# Computed single-residue swaps in a nanobody against FliT

Target, flagellar protein FliT from *Aeromonas*: MTMAATSLVITDLASQLAANTDLLQHAVNNTDLTEATQLMSERTGILQQIVHISNHLPSPMSADIKGALQQLVEHYLPIEQRLQVQARQQQAEVADQLAKLQRGSKASYAYQRHARN

Starting nanobody, numbered sequentially along the chain: QVKLQESGGGLVQPGESLTLSCAVSVRSFAGFVLGWYRQAPGKQREMVASINAIGITEYLDSVKGRFTVSRDNTKNTVKLQMNSLKPEDTAIYYCNAYYYSRTRRYDYWGQGTQVTVSS

Predicted starting complex, target first:
Amino acid sequence: MTMAATSLVITDLASQLAANTDLLQHAVNNTDLTEATQLMSERTGILQQIVHISNHLPSPMSADIKGALQQLVEHYLPIEQRLQVQARQQQAEVADQLAKLQRGSKASYAYQRHARN
Amino acid sequence: QVKLQESGGGLVQPGESLTLSCAVSVRSFAGFVLGWYRQAPGKQREMVASINAIGITEYLDSVKGRFTVSRDNTKNTVKLQMNSLKPEDTAIYYCNAYYYSRTRRYDYWGQGTQVTVSS
Repeated sequence: MTMAATSLVITDLASQLAANTDLLQHAVNNTDLTEATQLMSERTGILQQIVHISNHLPSPMSADIKGALQQLVEHYLPIEQRLQVQARQQQAEVADQLAKLQRGSKASYAYQRHARN
Repeated sequence: QVKLQESGGGLVQPGESLTLSCAVSVRSFAGFVLGWYRQAPGKQREMVASINAIGITEYLDSVKGRFTVSRDNTKNTVKLQMNSLKPEDTAIYYCNAYYYSRTRRYDYWGQGTQVTVSS
């Protein structure tokens, strides 16, 4: 009967983070910038709630609640690091594509100058 | 559509064990929070055990140490191992699964399976 409300909130936030992670991975893989931006905003909100709960527990945490928070951090820290690497890789791919378009434009401009000569 | 199908209920004597199983028909099982609830006659439904997407478990105080919830993401199942059963554990046990799509929560319930522990 008496599951701690804080423990249930932590479980719910972990579920929200799991769902967000799956959707964000899909959006990044498909280069859906609008979706990825929305999901990152939602993710920040979820993470802020986790930090808030961690900082505002008014009594000594039970071992169960402390353990749940530790598991959450241990699980999602490497995922967050991986998403940052993936975002950098995606940014580099876009930059490469822009550089290729820029080189094509420079080549076209150089060709036009050469042809005038 | 998500469908939940429970199995493993029955009549047992005090001190015996049962394993409940719930099959969840869904394309993406890993993101669900899975749980077992129970309802005895004349009482409100209560959460017995839950397990989230990363394996964090929660238990009703009166079943801690006797019941173990587990999930198998390859078989899309959640199980409840119930040891040292007592007459007080007599109830209809329901499988619950929920997930988020963006900020919306979606809950699904099984039909329930009867567990009776003789007095």

The structures and binding effects reported here are all computed, plausible estimates from a structure-prediction model, and none was measured in an experiment.

## 1. Y100->S

Y100 sat in CDR3, where it hydrogen-bonded to the target's D12 and packed against D12 and Q16. The swap put a small hydroxyl side chain in place of a large aromatic one.

After Y100->S, the binder was predicted to bind more loosely, so the parent sequence stayed as it was. The model gave no dependable placement for S100, and its contacts could not be read. Serine is probably too small to cover the surface that tyrosine had covered.

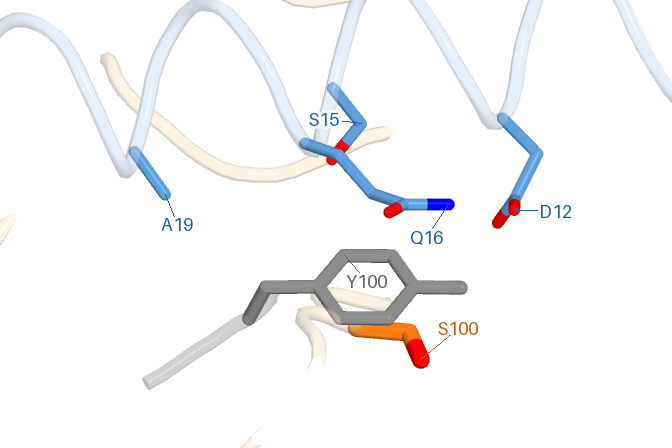
Y100->S, with the old side chain in gray, the new one in orange and the target's D12, S15, Q16 and A19 in blue, the variant laid onto the earlier design's pose. These views use one predicted model apiece and draw its polar contacts as dashes; the description keeps to bonds found in a majority of the models.

## 2. I54->P

I54, in CDR2, packed against the target's L72, H75 and Y76. The swap replaced its branched, greasy side chain with proline's compact ring.

Within the binder, the I54->P change was predicted to decrease affinity for the target, and I54 was kept. The model reached no reliable arrangement around P54. A likely reason is that proline, smaller and more rigid, filled this greasy patch less well.

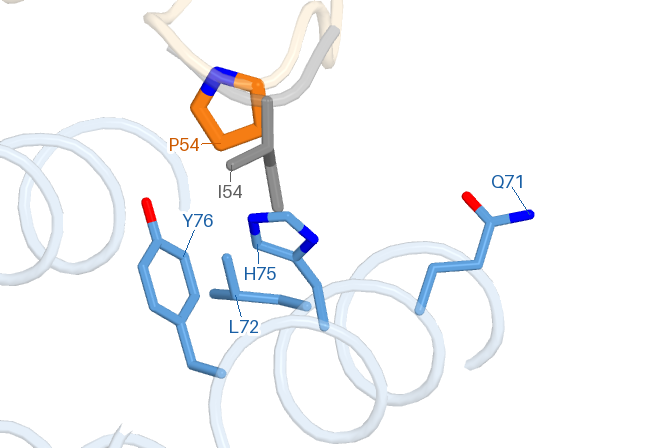
Close-up of I54->P with the target's Q71, L72, H75 and Y76.

## 3. I54->F

The same CDR2 position was tried with a larger hydrophobic residue. The parent sequence still had I54 against the target's L72, H75 and Y76.

Following I54->F, the complex with the target was predicted to be less stable, and the swap was dropped. Again the modelled pose was too uncertain to assign contacts to the new residue. Phenylalanine is as greasy as this patch would seem to want, so its bulk was the more probable problem.

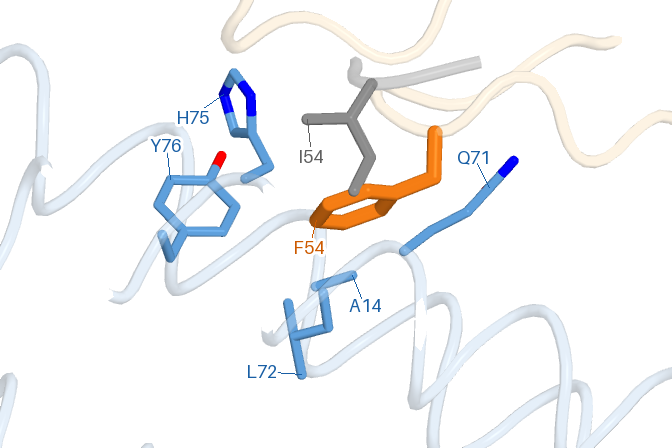
Close-up of I54->F with the target's A14, Q71, L72, H75 and Y76.

## 4. Y98->E

Y98, in CDR3, made only slight contact with the target's T11, D12 and S15. The swap brought in a negative charge.

Carrying Y98->E, the binder was probably weaker than the parent sequence, by the model's prediction, and Y98 remained. E98 had no trustworthy placement. The likely objection is electrostatic: glutamate would sit close to D12, which is also negatively charged.

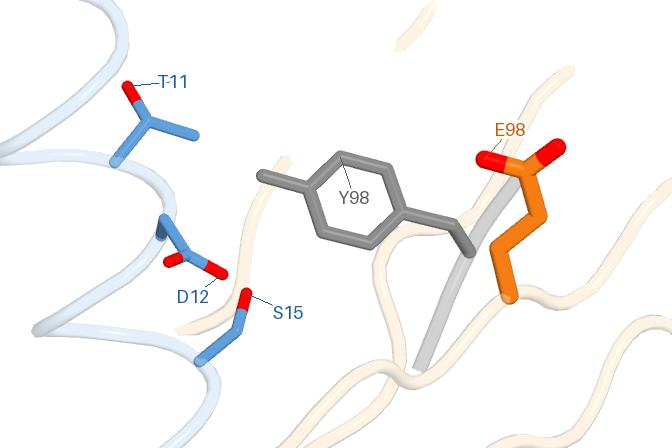
Close-up of Y98->E with the target's T11, D12 and S15.

## 5. Y100->K

This step returned to Y100, with its hydrogen bond to the target's D12 and its packing on D12 and Q16. Lysine offered a positive charge near that acid.

By the model's reckoning, the Y100->K variant was a weaker binder than the parent sequence, which went forward unchanged. No firm pose emerged for K100. The charge should have suited D12, so the loss of the broad aromatic ring may have mattered more.

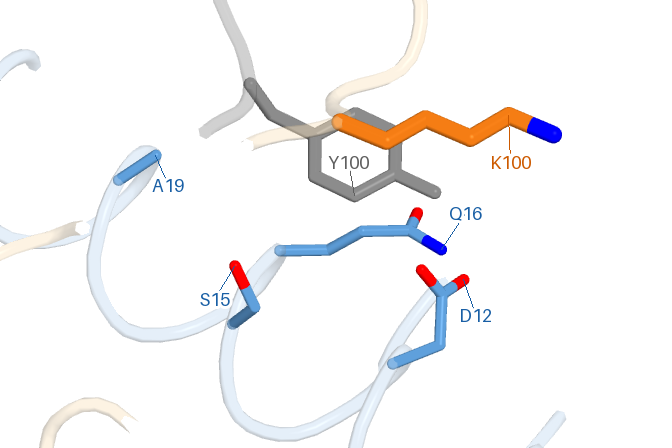
Close-up of Y100->K with the target's D12, S15, Q16 and A19, the variant laid onto the earlier design's pose.

## 6. Y98->R

Y98 still lay lightly against the target's T11, D12 and S15. The swap introduced a long, positively charged side chain beside D12.

After Y98->R, the binder was predicted to bind more loosely, and the swap was not kept. The model could not place R98 with confidence. The binder's own R105 already formed a salt bridge with D12, so a second arginine may have been redundant there.

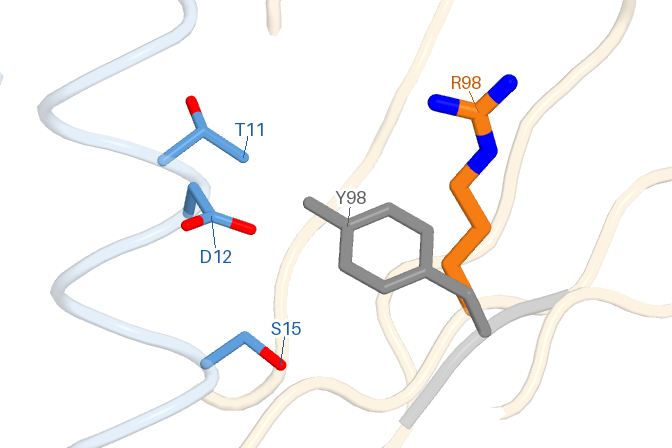
Close-up of Y98->R with the target's T11, D12 and S15, the variant laid onto the earlier design's pose.

## 7. E58->A

E58, in CDR2, hydrogen-bonded to the target's S7. The swap removed both its charge and most of its length.

Within the binder, the E58->A change was predicted to increase affinity for the target, and A58 joined the parent sequence. A58 packed on S7 in place of the hydrogen bond. Elsewhere, M47 gained packing on L8, I56 on L72 and R102 on L23, while I54 lost Y76. Glutamate probably paid a cost for burying its charge beside an uncharged serine.

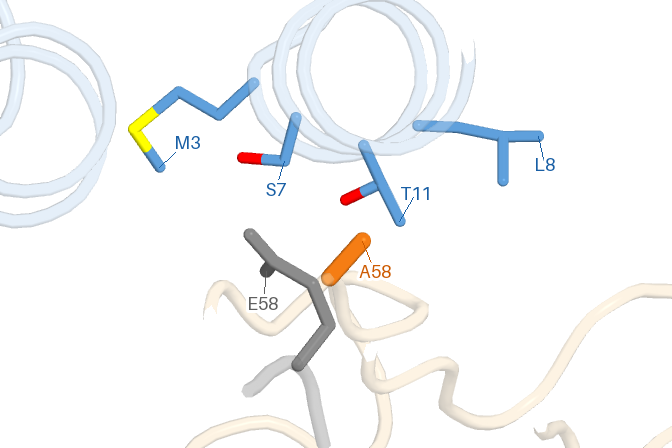
Close-up of E58->A with the target's M3, S7, L8 and T11.

## 8. S50->R

S50, in CDR2, brushed against the target's L8 and T11. The swap put a long, charged side chain in this small residue's place.

Following S50->R, the complex with the target was predicted to be far less stable, and S50 was retained. The model found no convincing position for R50. Arginine was probably too large here, and its charge had only a leucine and a threonine as recorded neighbors.

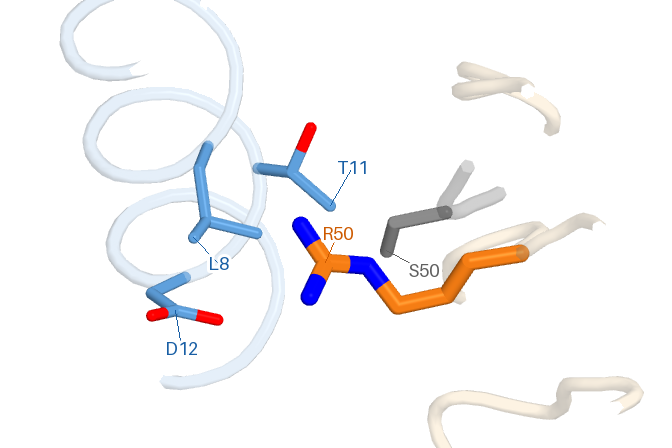
Close-up of S50->R with the target's L8, T11 and D12.

## 9. R102->H

R102, in CDR3, formed salt bridges with the target's E35 and E42 and packed on L23 and L39. Histidine is shorter and less strongly basic.

Carrying R102->H, the binder was probably no different from the parent sequence, in the model's prediction, and R102 was kept. H102 hydrogen-bonded to E35 and E42 and packed on L39 and E42, giving up L23. V33 also gained packing on S15. Continued polar contact with both acids plausibly made up for the loss of arginine's full charge.

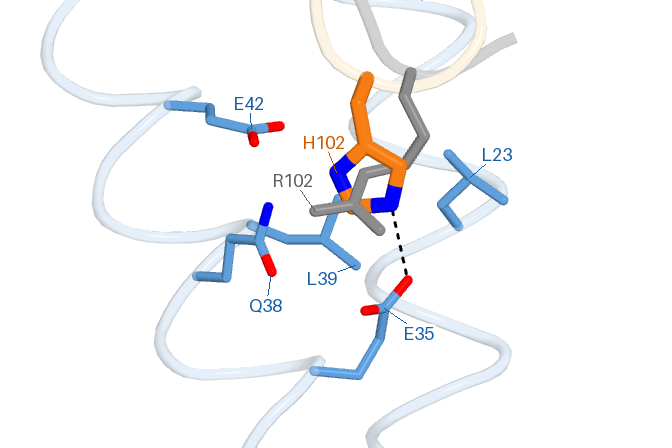
Close-up of R102->H with the target's L23, E35, Q38, L39 and E42.

## 10. Y98->H

In the parent sequence, now carrying A58, Y98 hydrogen-bonded to the target's D12. The swap kept an aromatic ring but made it smaller.

By the model's reckoning, the Y98->H variant was a far weaker binder than the parent sequence, which stood. H98 had no dependable pose. Histidine can also form hydrogen bonds, so its smaller size is one possible reason, though the contacts do not settle the matter.

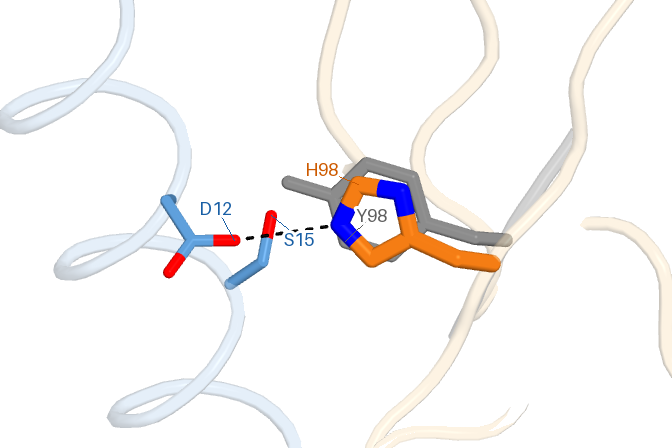
Close-up of Y98->H with the target's D12 and S15.

## 11. Y100->L

Y100 now packed on the target's D12, S15 and Q16 and kept its hydrogen bond to D12. Leucine is hydrophobic and has no polar group in its side chain.

After Y100->L, the binder was predicted to bind much more loosely, and Y100 stayed. L100 could not be placed reliably. A greasy side chain cannot replace tyrosine's hydrogen bond to D12, which probably contributed.

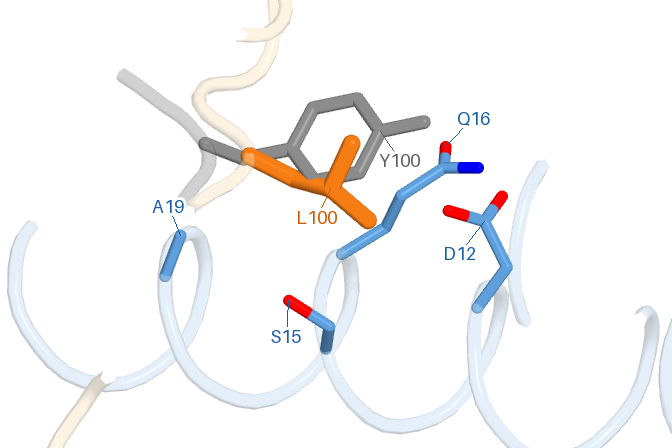
Close-up of Y100->L with the target's D12, S15, Q16 and A19, the variant laid onto the earlier design's pose.

## 12. N52->V

N52, in CDR2, packed on the target's T11. The swap exchanged a polar amide for a branched hydrophobic side chain.

Within the binder, the N52->V change was predicted to increase affinity for the target, and V52 was carried forward. V52 kept T11 and added A14, while V33 gained packing on S15. Valine probably suited the methyl groups of T11 and A14 better than a polar amide did.

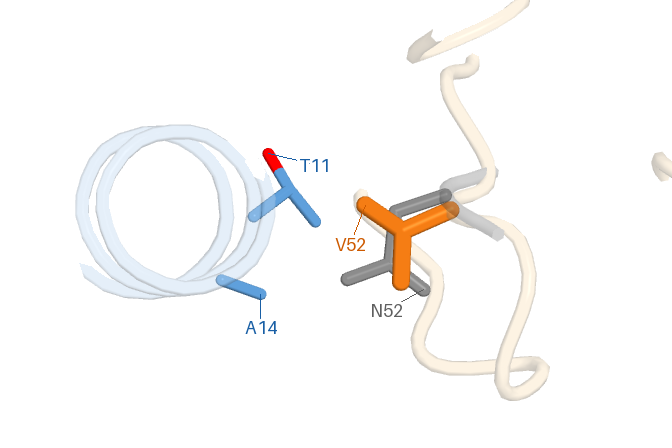
Close-up of N52->V with the target's T11 and A14.

## 13. Y98->R

This swap was repeated with A58 and V52 both in place. Y98 was hydrogen-bonded to the target's D12.

Following Y98->R, the complex with the target was predicted to be less stable, and Y98 was retained. This time the contacts were readable: R98 formed a salt bridge with D12, but R105 lost its own. One arginine seems to have displaced the other, leaving no net gain in charge pairing.

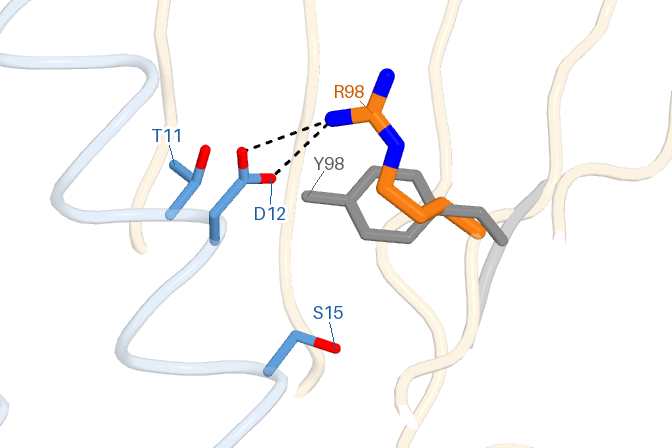
Close-up of Y98->R with the target's T11, D12 and S15.

## 14. R102->H

This swap, too, was retested in the newer parent sequence. R102 still bridged the target's E35 and E42 and packed on L23 and L39.

Carrying R102->H, the binder was probably no different from the parent sequence, as the model predicted before, and R102 remained. H102 hydrogen-bonded to both acids and packed on L23, L39 and E42, while T103 gained packing on E42. Histidine appears able to serve the same mixed acidic and greasy surface.

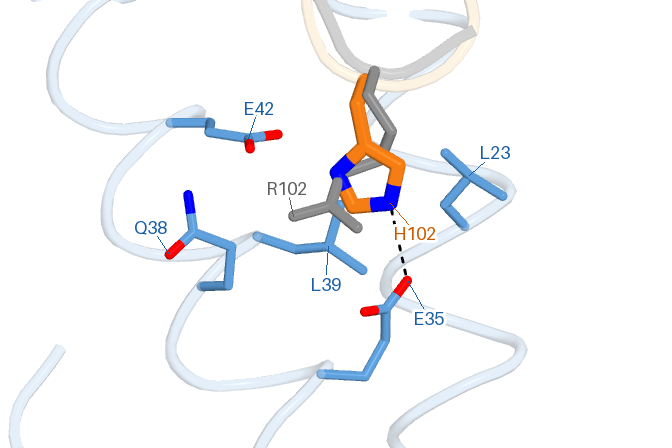
Close-up of R102->H with the target's L23, E35, Q38, L39 and E42.

## 15. T103->L

T103, in CDR3, had no steady contact with the target. The swap offered a larger, hydrophobic side chain.

By the model's reckoning, the T103->L variant was as good a binder as the parent sequence, which was left unchanged. L103 packed on E42 and I46. Contact with I46 suits leucine, but a charged glutamate is a poor partner for it, which may explain the lack of predicted gain.

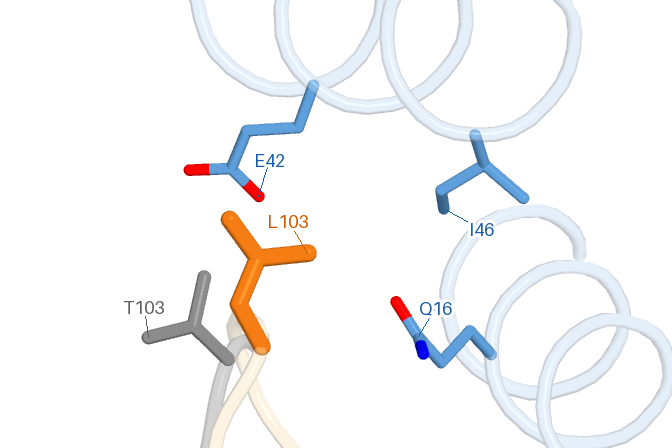
Close-up of T103->L with the target's Q16, E42 and I46.

## 16. Y59->F

Y59, in CDR2, only grazed the target's A4. The swap removed its hydroxyl group and kept the ring.

After Y59->F, the binder was predicted to bind as before, and Y59 stayed. F59 touched A4 just as lightly. The hydroxyl had no recorded partner on the target, so little was probably lost with it.

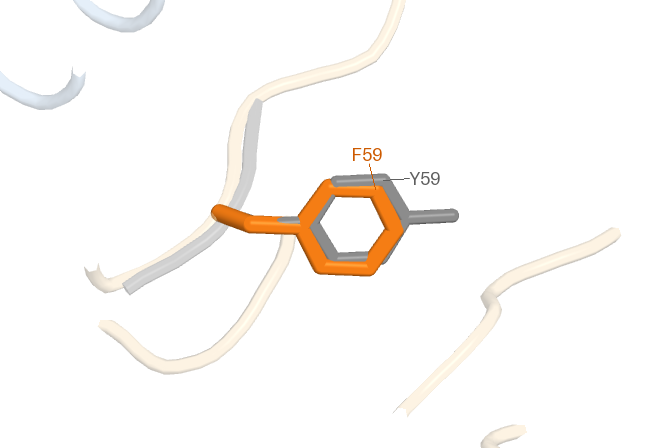
Close-up of Y59->F, with no target residue close enough to be drawn.

## 17. V33->G

V33, in CDR1, packed on the target's S15. The swap removed the side chain entirely.

Within the binder, the V33->G change was predicted to increase affinity for the target, and G33 entered the parent sequence. G33 itself only skimmed S15. Y98 now packed on and hydrogen-bonded to S15, giving up its bond to D12, and V52 lost A14. Removing valine's bulk may have made room for Y98 at S15.

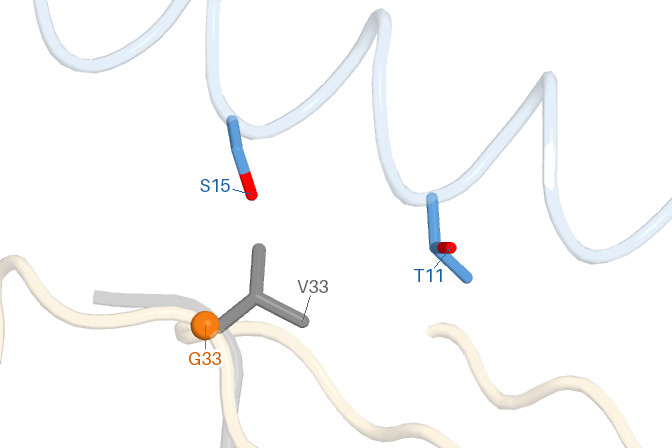
Close-up of V33->G with the target's T11 and S15.

## 18. Y100->Q

Y100 now hydrogen-bonded to the target's D12 and Q16 and packed on D12, S15 and Q16. Glutamine is polar but not aromatic.

Following Y100->Q, the complex with the target was predicted to be far less stable, and Y100 was kept. Q100 packed only on Q16, and the whole pose shifted. I54 gained Q71, including a backbone hydrogen bond, and regained Y76, but M47 lost L8, A58 lost S7 and R102 lost L23. Polarity without an aromatic ring was probably not enough.

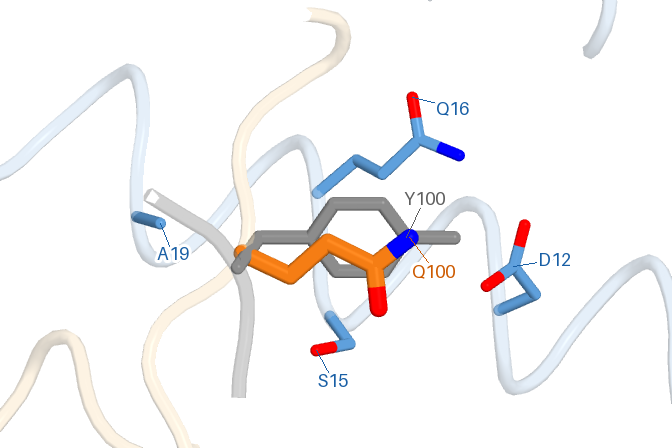
Close-up of Y100->Q with the target's D12, S15, Q16 and A19.

## Final design

The best design carried E58->A, N52->V and V33->G, and was predicted to bind far better than the starting sequence.

Final nanobody: QVKLQESGGGLVQPGESLTLSCAVSVRSFAGFGLGWYRQAPGKQREMVASIVAIGITAYLDSVKGRFTVSRDNTKNTVKLQMNSLKPEDTAIYYCNAYYYSRTRRYDYWGQGTQVTVSS

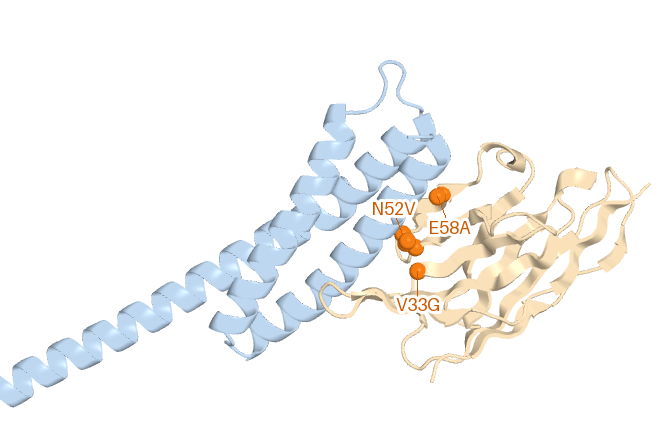
The whole final complex, with the target in pale blue, the binder in pale orange and the side chains that differ from the start as orange spheres.

## What this target wants from a binder

The predictions favor a tyrosine at position 100, facing the target's D12, S15 and Q16. Serine, lysine, leucine and glutamine all fared worse, which suggests that size, aromaticity and polarity are needed together. Tyrosine is also favored at 98, where glutamate, arginine and histidine all lost ground. Positive charge near D12 is not enough by itself, and R105 already supplies it.

At position 54, isoleucine is favored over both proline and phenylalanine against L72 and H75. Position 102 needs a side chain that can engage E35 and E42, and arginine and histidine appeared equivalent. Positions 59 and 103 tolerated the single swap tried at each.

Small or hydrophobic residues suit the surface around S7 and T11: alanine at 58 and valine at 52 were each predicted to help. Glycine at 33 was favored over valine, perhaps by giving Y98 room. The predictions advise against a bulky charge at 50 and an unpaired acid at 58. M47, I56, K64 and R105 also touch the target in the final model, but no swap tested them, so their importance remains open.